# A minibinder interface on an Actinomycetospora molybdenum cofactor synthesis domain

The target was a molybdenum cofactor synthesis domain-containing protein from Actinomycetospora, and the sequence used may represent a single domain. The site comprised one face of a helix, the loop following it and the neighbouring strands, with exposed hydrophobic side chains lying beside charged ones.

Target sequence: MENEPLVGGAEELLGRALVVVVDDRVSRGESSDTIGPLVTELLGEAGLVVDGTIVVPGEAVAIRNALNTAVIGGVDLVVTVGGTGVSPRAVTADATAGVLDRPIPGIAEAIRASGLAAGAVDAGLSRGLVGVSGSTLVVNLASSRAAVRDGMATLTPLISHVIAELSGMEES

Starting binder, 65 residues: PTVNAQLKTIFVKAMEKVNLSPKNQKVLDKLKQILKDAGDEDLTEEQQELMMKFMADVKREQRQQ

Predicted structure:
Amino acid sequence: MENEPLVGGAEELLGRALVVVVDDRVSRGESSDTIGPLVTELLGEAGLVVDGTIVVPGEAVAIRNALNTAVIGGVDLVVTVGGTGVSPRAVTADATAGVLDRPIPGIAEAIRASGLAAGAVDAGLSRGLVGVSGSTLVVNLASSRAAVRDGMATLTPLISHVIAELSGMEES
Amino acid sequence: PTVNAQLKTIFVKAMEKVNLSPKNQKVLDKLKQILKDAGDEDLTEEQQELMMKFMADVKREQRQQ
């Protein structure tokens, strides 16, 4: 198979991504963001260029604004981390539901099942959603490092197929 | 921050790293002006579609090269 020269960086880029960290303390500057860099690294390993990370508090308007930014910016994937549990401040899924055009419950269920089986309890308890808004795949992940690692591992084999379908490169 | 501020700092800056065709450079310049003129006001549906179409066009051109 013929090797192609690199253009603008990484070889054979799948697409562009944005990371949204939902964390009250990080958003107020009371803690550093240690999870955004992990998600960014895993997305890079999956072949995506991360355009940036947005940190927001657990507030529906702030989360929706960050998701709208991703959609309007035309990224192929936005991954949110945090705000998926059962506490009253965990509103990421609620904000996400209002943004999705087409939910994909099967992927969200797969992420929960894999996380639970792998011992990432917050992943198993997650109310997170997966779906499409415009041309953008939206994925909610729980915030522990284990949940992030397992959730990204579950998602990675699917990313290229979903992105190709959204761009019109594959038709069934 | 507002949606417009995030669009400018994240996406306009990202496109400065891409070798754009003259056509797409003109569209980027237009989008920069749109964001400047809008300030904190929501972009119209037409302006949002222009942003999304631009990003799709750039991606398509990169794949074809």
């Amino acid at each position: 198979m013929e090797n192609e020269p690199l253009v603008g960086g990484a070889e054979e880029l799948l697409g562009r991504a944005l990371v949204v960290v939902v964390d009250d303390r990080v958003s107020r500057g009371e803690s550093s963001d240690t999870i955004g860099p992990l998600v960014t690294e895993l997305l890079g390993e999956a072949g995506l260029v991360v355009d940036g990370t947005i940190v927001v508090p657990g507030e529906a308007v702030a989360i929706r604004n960050a998701l709208n930014t991703a959609v309007i910016g035309g990224v192929d994937l936005v991954v949110t981390v945090g705000g998926t549990g059962v506490s009253p401040r965990a509103v990421t899924a609620d904000a996400t539901a209002g943004v999705l055009d087409r939910p994909i419950p099967g992927i969200a269920e797969a992420i929960r099942a894999s996380g639970l089986a792998a011992g990432a309890v917050d992943a198993g308890l997650s109310r997170g959603l997966v779906g499409v808004s415009g041309s953008t795949l939206v994925v909610n992940l729980a915030s522990s490092r284990a949940a992030v690692r397992d959730g990204m591992a579950t998602l990675t084999p699917l990313i290229s197929h979903v992105i190709a379908e959204l761009s019109g490169m594959e038709e069934s | 921050p507002t949606v417009n501020a995030q669009l400018k700092t994240i996406f306009v800056k990202a496109m400065e790293k891409v070798n754009l065709s003259p056509k797409n450079q003109k569209v980027l310049d237009k989008l920069k002006q749109i964001l400047k003129d809008a300030g904190d006001e929501d972009l119209t549906e037409e302006q949002q579609e222009l942003m999304m179409k631009f990003m799709a066009d750039v991606k398509r051109e990169q794949r074809q090269q």

The binder initially laid helix 1 across target residues including Leu18, Asp51, Ile54 and Thr69, while helix 3 covered the stretch from Ile72 to Asp76. Each round made replacements in the best design so far, called the template, and was judged against it. All structures and effects on binding came from computation, not experiment.

## Helix 3 and the target's loops

Round 1 introduced M55R/R63I into helix 3. Binder Met55 had rested on target Gly73 and Gly74, whereas Arg63 had no lasting contact. For this binder, the pair was predicted to help binding, and it became the template. The binder shifted, and Arg55 formed a salt bridge with target Asp51 and a hydrogen bond to the Gly73 backbone, still lying against Gly74. Binder Ile63 only grazed target Asn3, and Met15 now reached target Arg16. The new polar interactions plausibly outweighed the proximity of Arg55 to the like-charged Arg16, although neither replacement was tested alone.

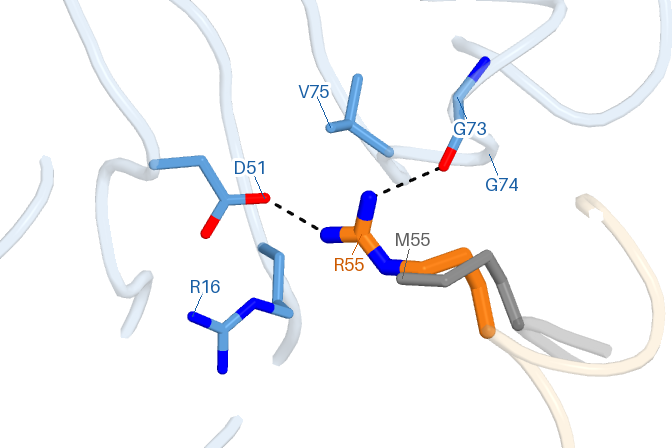
M55R with target Arg16, Asp51, Gly73, Gly74 and Val75, showing the old side chain in gray, the new one in orange and target residues in blue. Each close-up shows one of several predicted models, with close polar atoms joined by dashes; the discussion ignores those that don't recur across predictions.

## Helix 1 and the target helix

Round 2 made K8F in helix 1, where the lysine had no persistent partner on the target. The variant was predicted to bind more strongly than the template and was carried forward. Phe8 lay against target Thr69 and Ile72, and the binder moved again. Its Val3 gained target Ala66, its Leu7 left Ile72 and gained Leu18 and Ile54, and its Gln6 lost Thr69, hydrogen bond included. Covering exposed nonpolar surface with an aromatic ring probably contributed, as may the reseating of the helix.

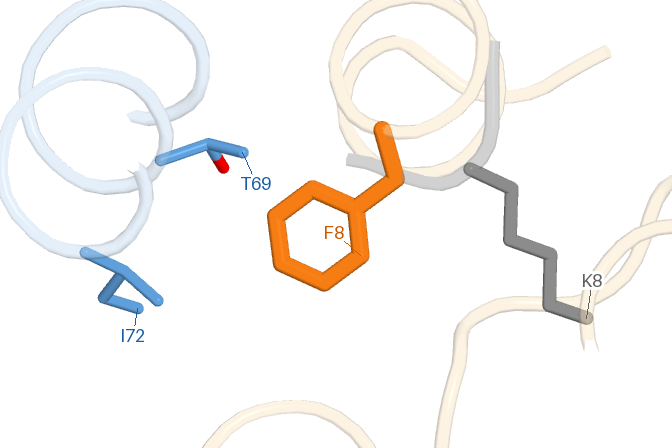
K8F beside target Thr69 and Ile72.

## The contact at Asp76

In round 3, K59M replaced the helix 3 lysine that formed a salt bridge with target Asp76. Predicted binding became much worse, and the lysine was kept. Met59 leaned on target Arg16 instead, while binder Phe8 lost target Ile72 and Phe11 lost Ala70. Methionine has a similar reach to lysine but no charge, so the missing ion pair was the likely cause.

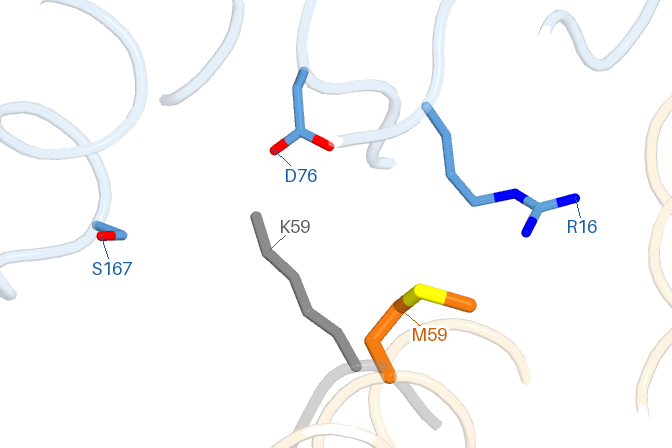
K59M with target Arg16, Asp76 and Ser167.

## The strand edge and the binder's C-terminus

Round 4 tested I10K in helix 1, where the isoleucine sat against target Asp51. This replacement was predicted to hinder binding severely and was discarded. The model could not place the binder reliably, so no new contacts could be assigned. A lysine beside an aspartate might look attractive, but Asp51 already paired with binder Arg55, and a charge may have been costly so near the target's hydrophobic strand residues.

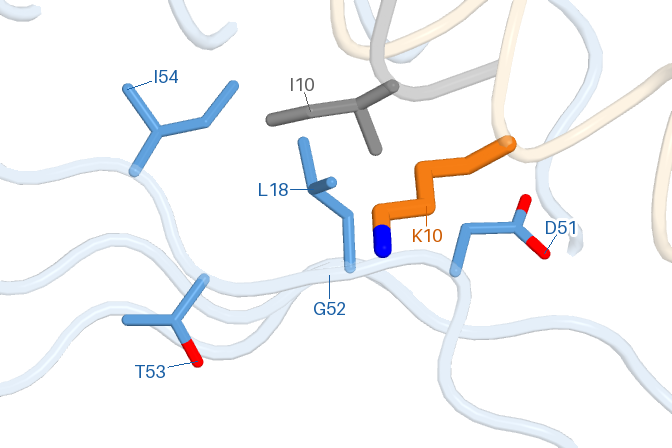
I10K with target Leu18, Asp51, Gly52, Thr53 and Ile54.

Round 5 made Q65P at the binder's C-terminus, where the glutamine only brushed target Val7. The variant appeared in the model to bind about as strongly as the template, which was retained. Pro65 had no lasting contact. A terminal loop position contributing so little could presumably tolerate proline's restricted backbone.

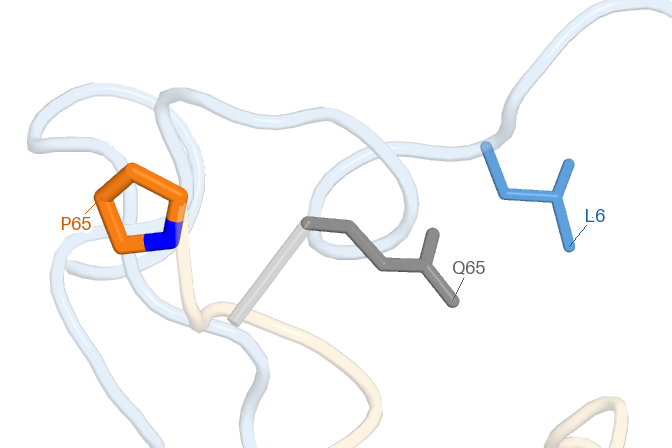
Q65P near target Leu6.

## The N-terminal half of helix 1

In round 6, V3A shortened a binder side chain that contacted target Ile54, Asn65 and Ala66. Computed binding got worse, and the valine stayed. Ala3 kept only a faint contact with Ile54, suggesting that a single methyl group was too small to span the space between the target's strand and helix.

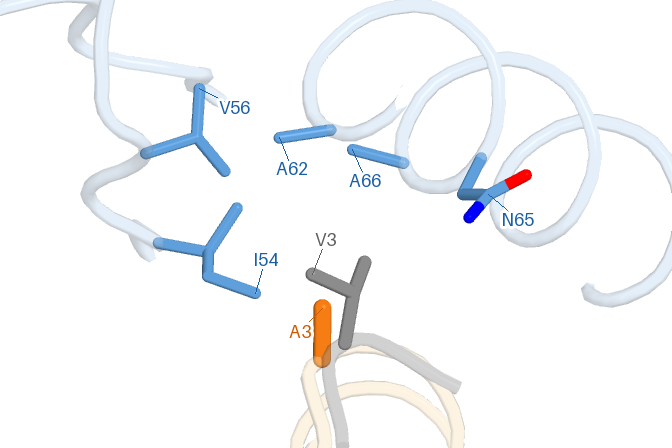
V3A with target Ile54, Val56, Ala62, Asn65 and Ala66.

Round 7 introduced L7T one helical turn further along, where the binder's leucine nestled among target Leu18, Ile54, Ala66 and Thr69. The replacement was predicted to hinder binding greatly and was not adopted. No dependable binding arrangement emerged. Threonine is shorter, polar and less favorable in helices, and it probably left this largely hydrophobic patch poorly filled.

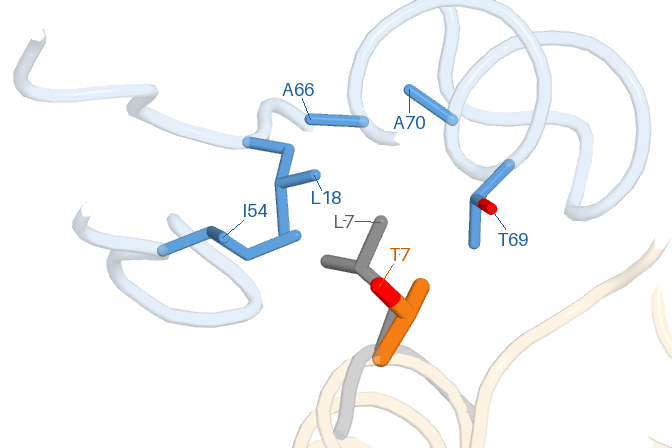
L7T with target Leu18, Ile54, Ala66, Thr69 and Ala70.

## Helix 3 over Ile72

Round 8 made M52R in helix 3, where the methionine lay on target Ile72. The variant was predicted to bind more strongly and became the new template. Arg52 lay on the same residue and formed no new salt bridge or hydrogen bond, so the contacts did not explain the gain. Possibly its aliphatic stem covered Ile72 while its charged tip suited the solvent-exposed rim and the target's overall negative charge.

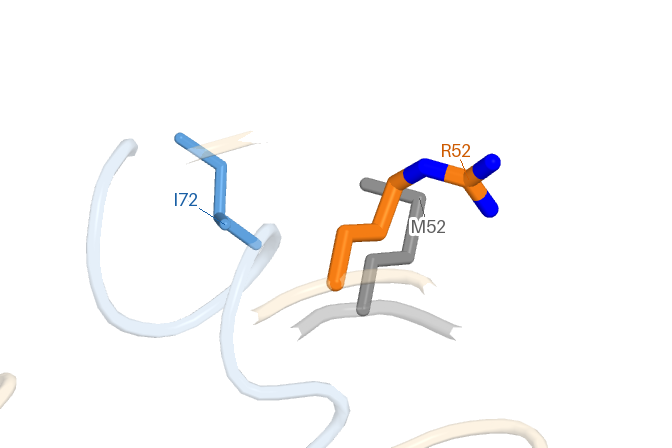
M52R beside target Ile72.

## Helix 1 and its helix 3 neighbours

In round 9, V3W replaced the binder valine, which in this template touched target Asn65 and Ala66. Modelled binding got far worse, and the variant was dropped. Trp3 contacted target Val56, Pro57 and Ala62 instead, and binder Phe11 lost target Thr69. The indole seemed too large for the valine's niche and may have disturbed the seating of the helix. Together with V3A, this pointed to a narrow size preference.

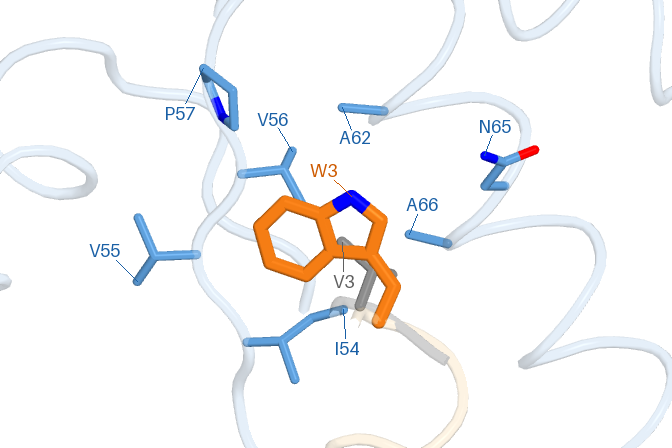
V3W with target Ile54, Val55, Val56, Pro57, Ala62, Asn65 and Ala66.

Round 10 combined F11W/Q48E. Binder Phe11 in helix 1 was surrounded by target Asp51, Thr69, Ala70, Gly73 and Val75, while Gln48 in helix 3 just skimmed Ile72. The pair was predicted to hinder binding badly, leaving the template unchanged. Trp11 kept those partners except Val75, and Glu48 had no stable contact. Binder Phe8 lost both Thr69 and Ile72, despite a new hydrogen bond from binder Asn4 to Thr69 and a contact from Ile10 to target Gly52. The larger ring may have displaced its neighbour, but a penalty from the added negative charge could not be excluded.

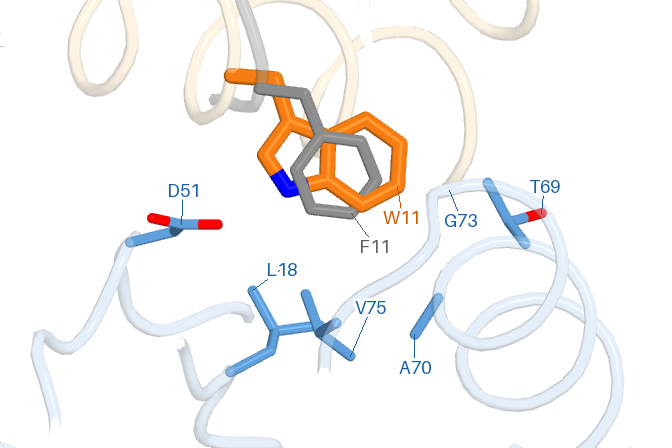
F11W with target Leu18, Asp51, Thr69, Ala70, Gly73 and Val75.

Round 11 tested R52I, replacing the binder arginine that covered target Ile72. The variant was expected from the model to bind less strongly, so the arginine remained. Ile52 also contacted Ile72, and the contacts again offered no explanation. With methionine and isoleucine both behind arginine, hydrophobicity alone did not seem to be what this position needed.

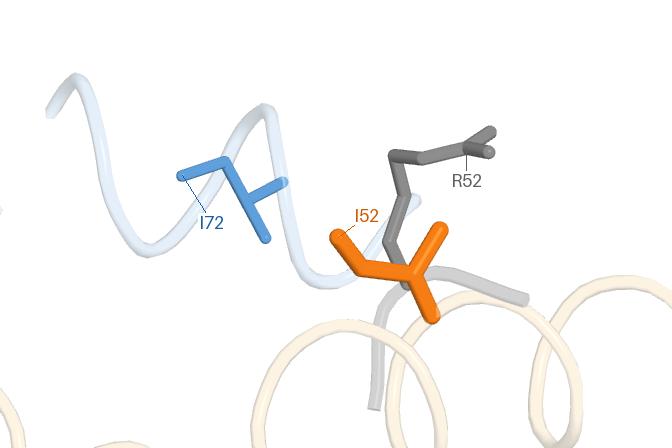
R52I beside target Ile72.

In round 12, F11Y/R52Y changed both the binder phenylalanine seated between target Asp51 and the helix end, and the arginine over Ile72. Predicted binding got worse, and neither replacement was kept. Tyr11 hydrogen-bonded to the Thr69 backbone and touched Gly73, but no longer packed against Asp51, Ala70 or Val75. Tyr52 spread over Thr69, Ile72 and Gly73, while binder Phe8 lost Ile72. New hydrogen bonds, including ones from binder Asn4 and Lys59, apparently did not repay the lost packing, although the effects of the two tyrosines could not be separated.

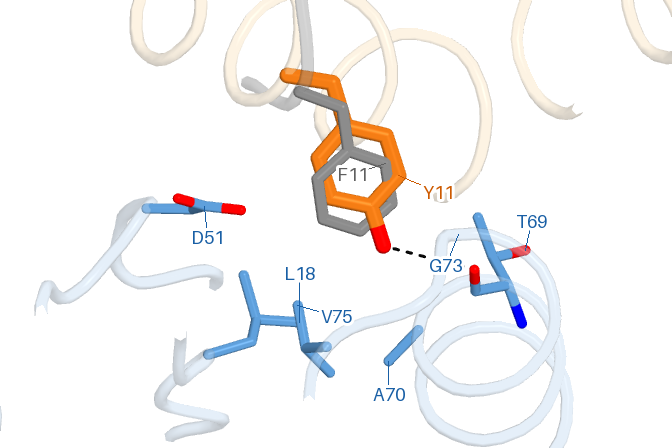
F11Y with target Leu18, Asp51, Thr69, Ala70, Gly73 and Val75.

Round 13 paired V3M/F11L in helix 1, altering the contact with target Asn65 and Ala66 as well as the ring seated by Ala70 and Val75. The combination was predicted to hinder binding severely and was set aside. The binder shifted, with Met3 moving onto target Asn68, Thr69 and Ile72 and Leu11 holding no lasting contact. Binder Leu7 lost target Leu18, and Phe8 and Arg52 both lost Ile72. The longer residue at position 3, the loss of the ring, or both may have unseated the helix.

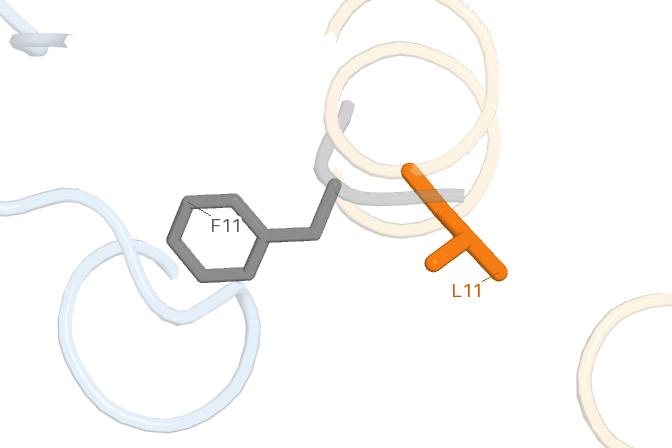
F11L, with the old binder laid onto the new pose and no target residue close enough to be drawn.

Round 14 made L7M at the binder position contacting target Leu18, Ile54, Ala66 and Thr69. The variant was predicted to bind less strongly than the template and was not carried forward. Met7 exchanged Leu18 for Ala70, and binder Asn4 gained a hydrogen bond to Thr69. The penalty was smaller than with threonine, suggesting that hydrophobic bulk mattered and that leucine's branched tip fitted better than a flexible, linear chain.

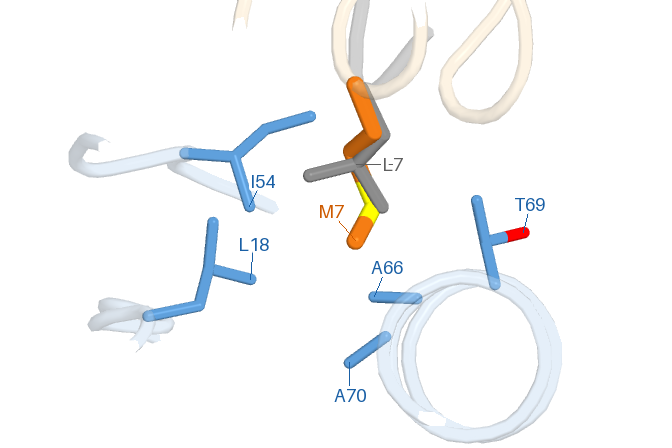
L7M with target Leu18, Ile54, Ala66, Thr69 and Ala70.

## The rim of the interface

In round 15, K59R replaced the binder lysine paired with target Asp76. Computed binding stayed about where it was, and the template was retained. Arg59 formed the same salt bridge. Set against K59M, this implied that the positive charge mattered more than the group carrying it.

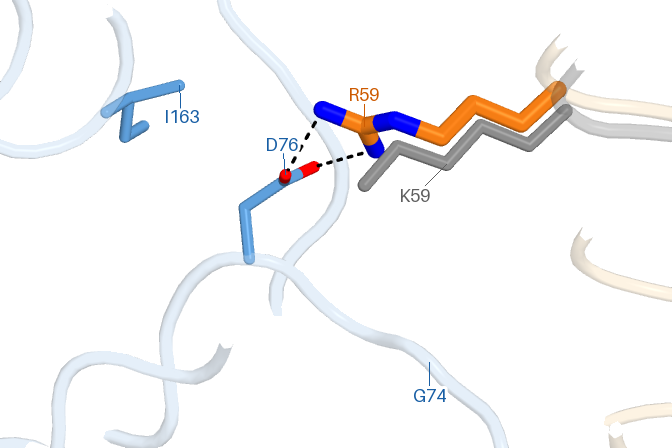
K59R with target Gly74, Asp76 and Ile163.

Round 16 introduced N4L near the start of helix 1, where the asparagine made only glancing contact with target Thr69. The replacement was predicted to be roughly neutral for binding and was not adopted. Leu4 did settle against Thr69, but this peripheral contact probably buried too little surface to matter.

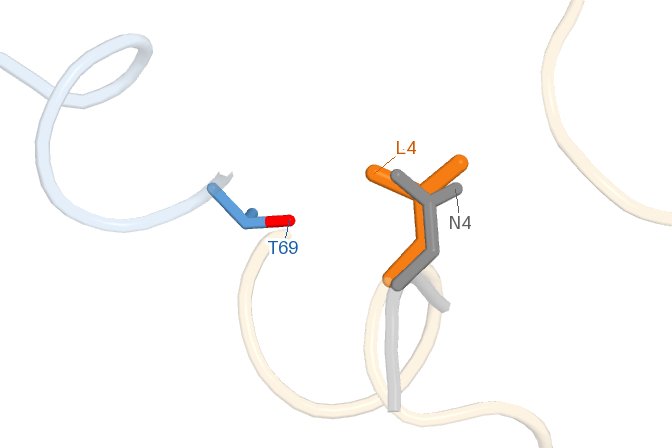
N4L beside target Thr69.

Round 17 tested R52H at the binder position resting on target Ile72. The variant was predicted to bind about as strongly as the template, which stayed in place. His52 kept the Ile72 contact and added a hydrogen bond to its backbone. Since histidine is usually largely uncharged, a polar group with some packing surface may have sufficed without a full positive charge.

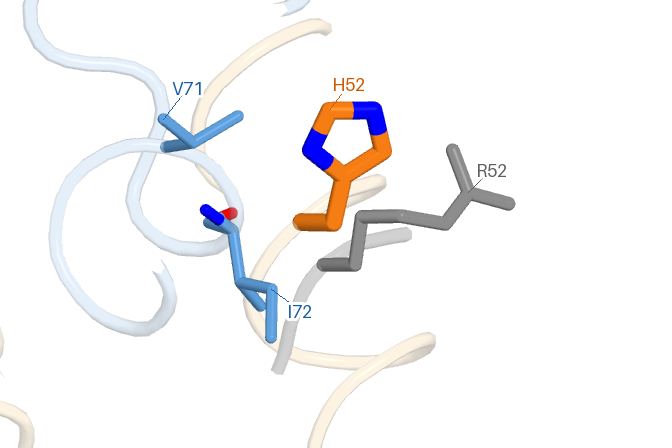
R52H with target Val71 and Ile72.

## The resulting complex

The best design was the round 8 template, carrying K8F/M52R/M55R/R63I. It was predicted to bind far better than the starting binder, with a confidently modelled interface.

Final binder: PTVNAQLFTIFVKAMEKVNLSPKNQKVLDKLKQILKDAGDEDLTEEQQELMRKFRADVKREQIQQ

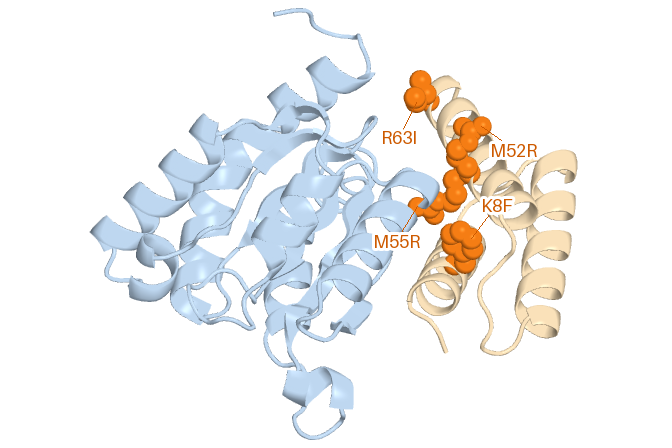
The whole final complex, with the target in pale blue, the binder in pale orange and side chains that differ from the start as orange spheres.

## What the target wants from a binder

The predictions favored a closely fitted hydrophobic face on binder helix 1. This meant a valine-sized residue at position 3 against target Asn65 and Ala66, leucine at 7 over Leu18 and Ile54, isoleucine rather than lysine at 10, and phenylalanine at 8 over Thr69 and Ile72. Phe11, beside target Ala70 and Val75, also seemed worth keeping: every variant that changed it fared worse, though each carried a second replacement.

On helix 3, the predictions favored polar side chains. Position 59 needed lysine or arginine for target Asp76, and arginine or histidine served at 52 over Ile72. Arg55 linked target Asp51 to the Gly73 backbone, although its benefit was seen only together with R63I.

The models disfavored shrinking or greatly enlarging binder Val3, making Leu7 polar or unbranched, placing lysine at 10, removing the charge at 59, and using a purely hydrophobic residue at 52. Binder positions 4 and 65 tolerated the replacements tried. Added contacts at the rim did not reliably improve predicted binding, particularly when the central packing was disturbed.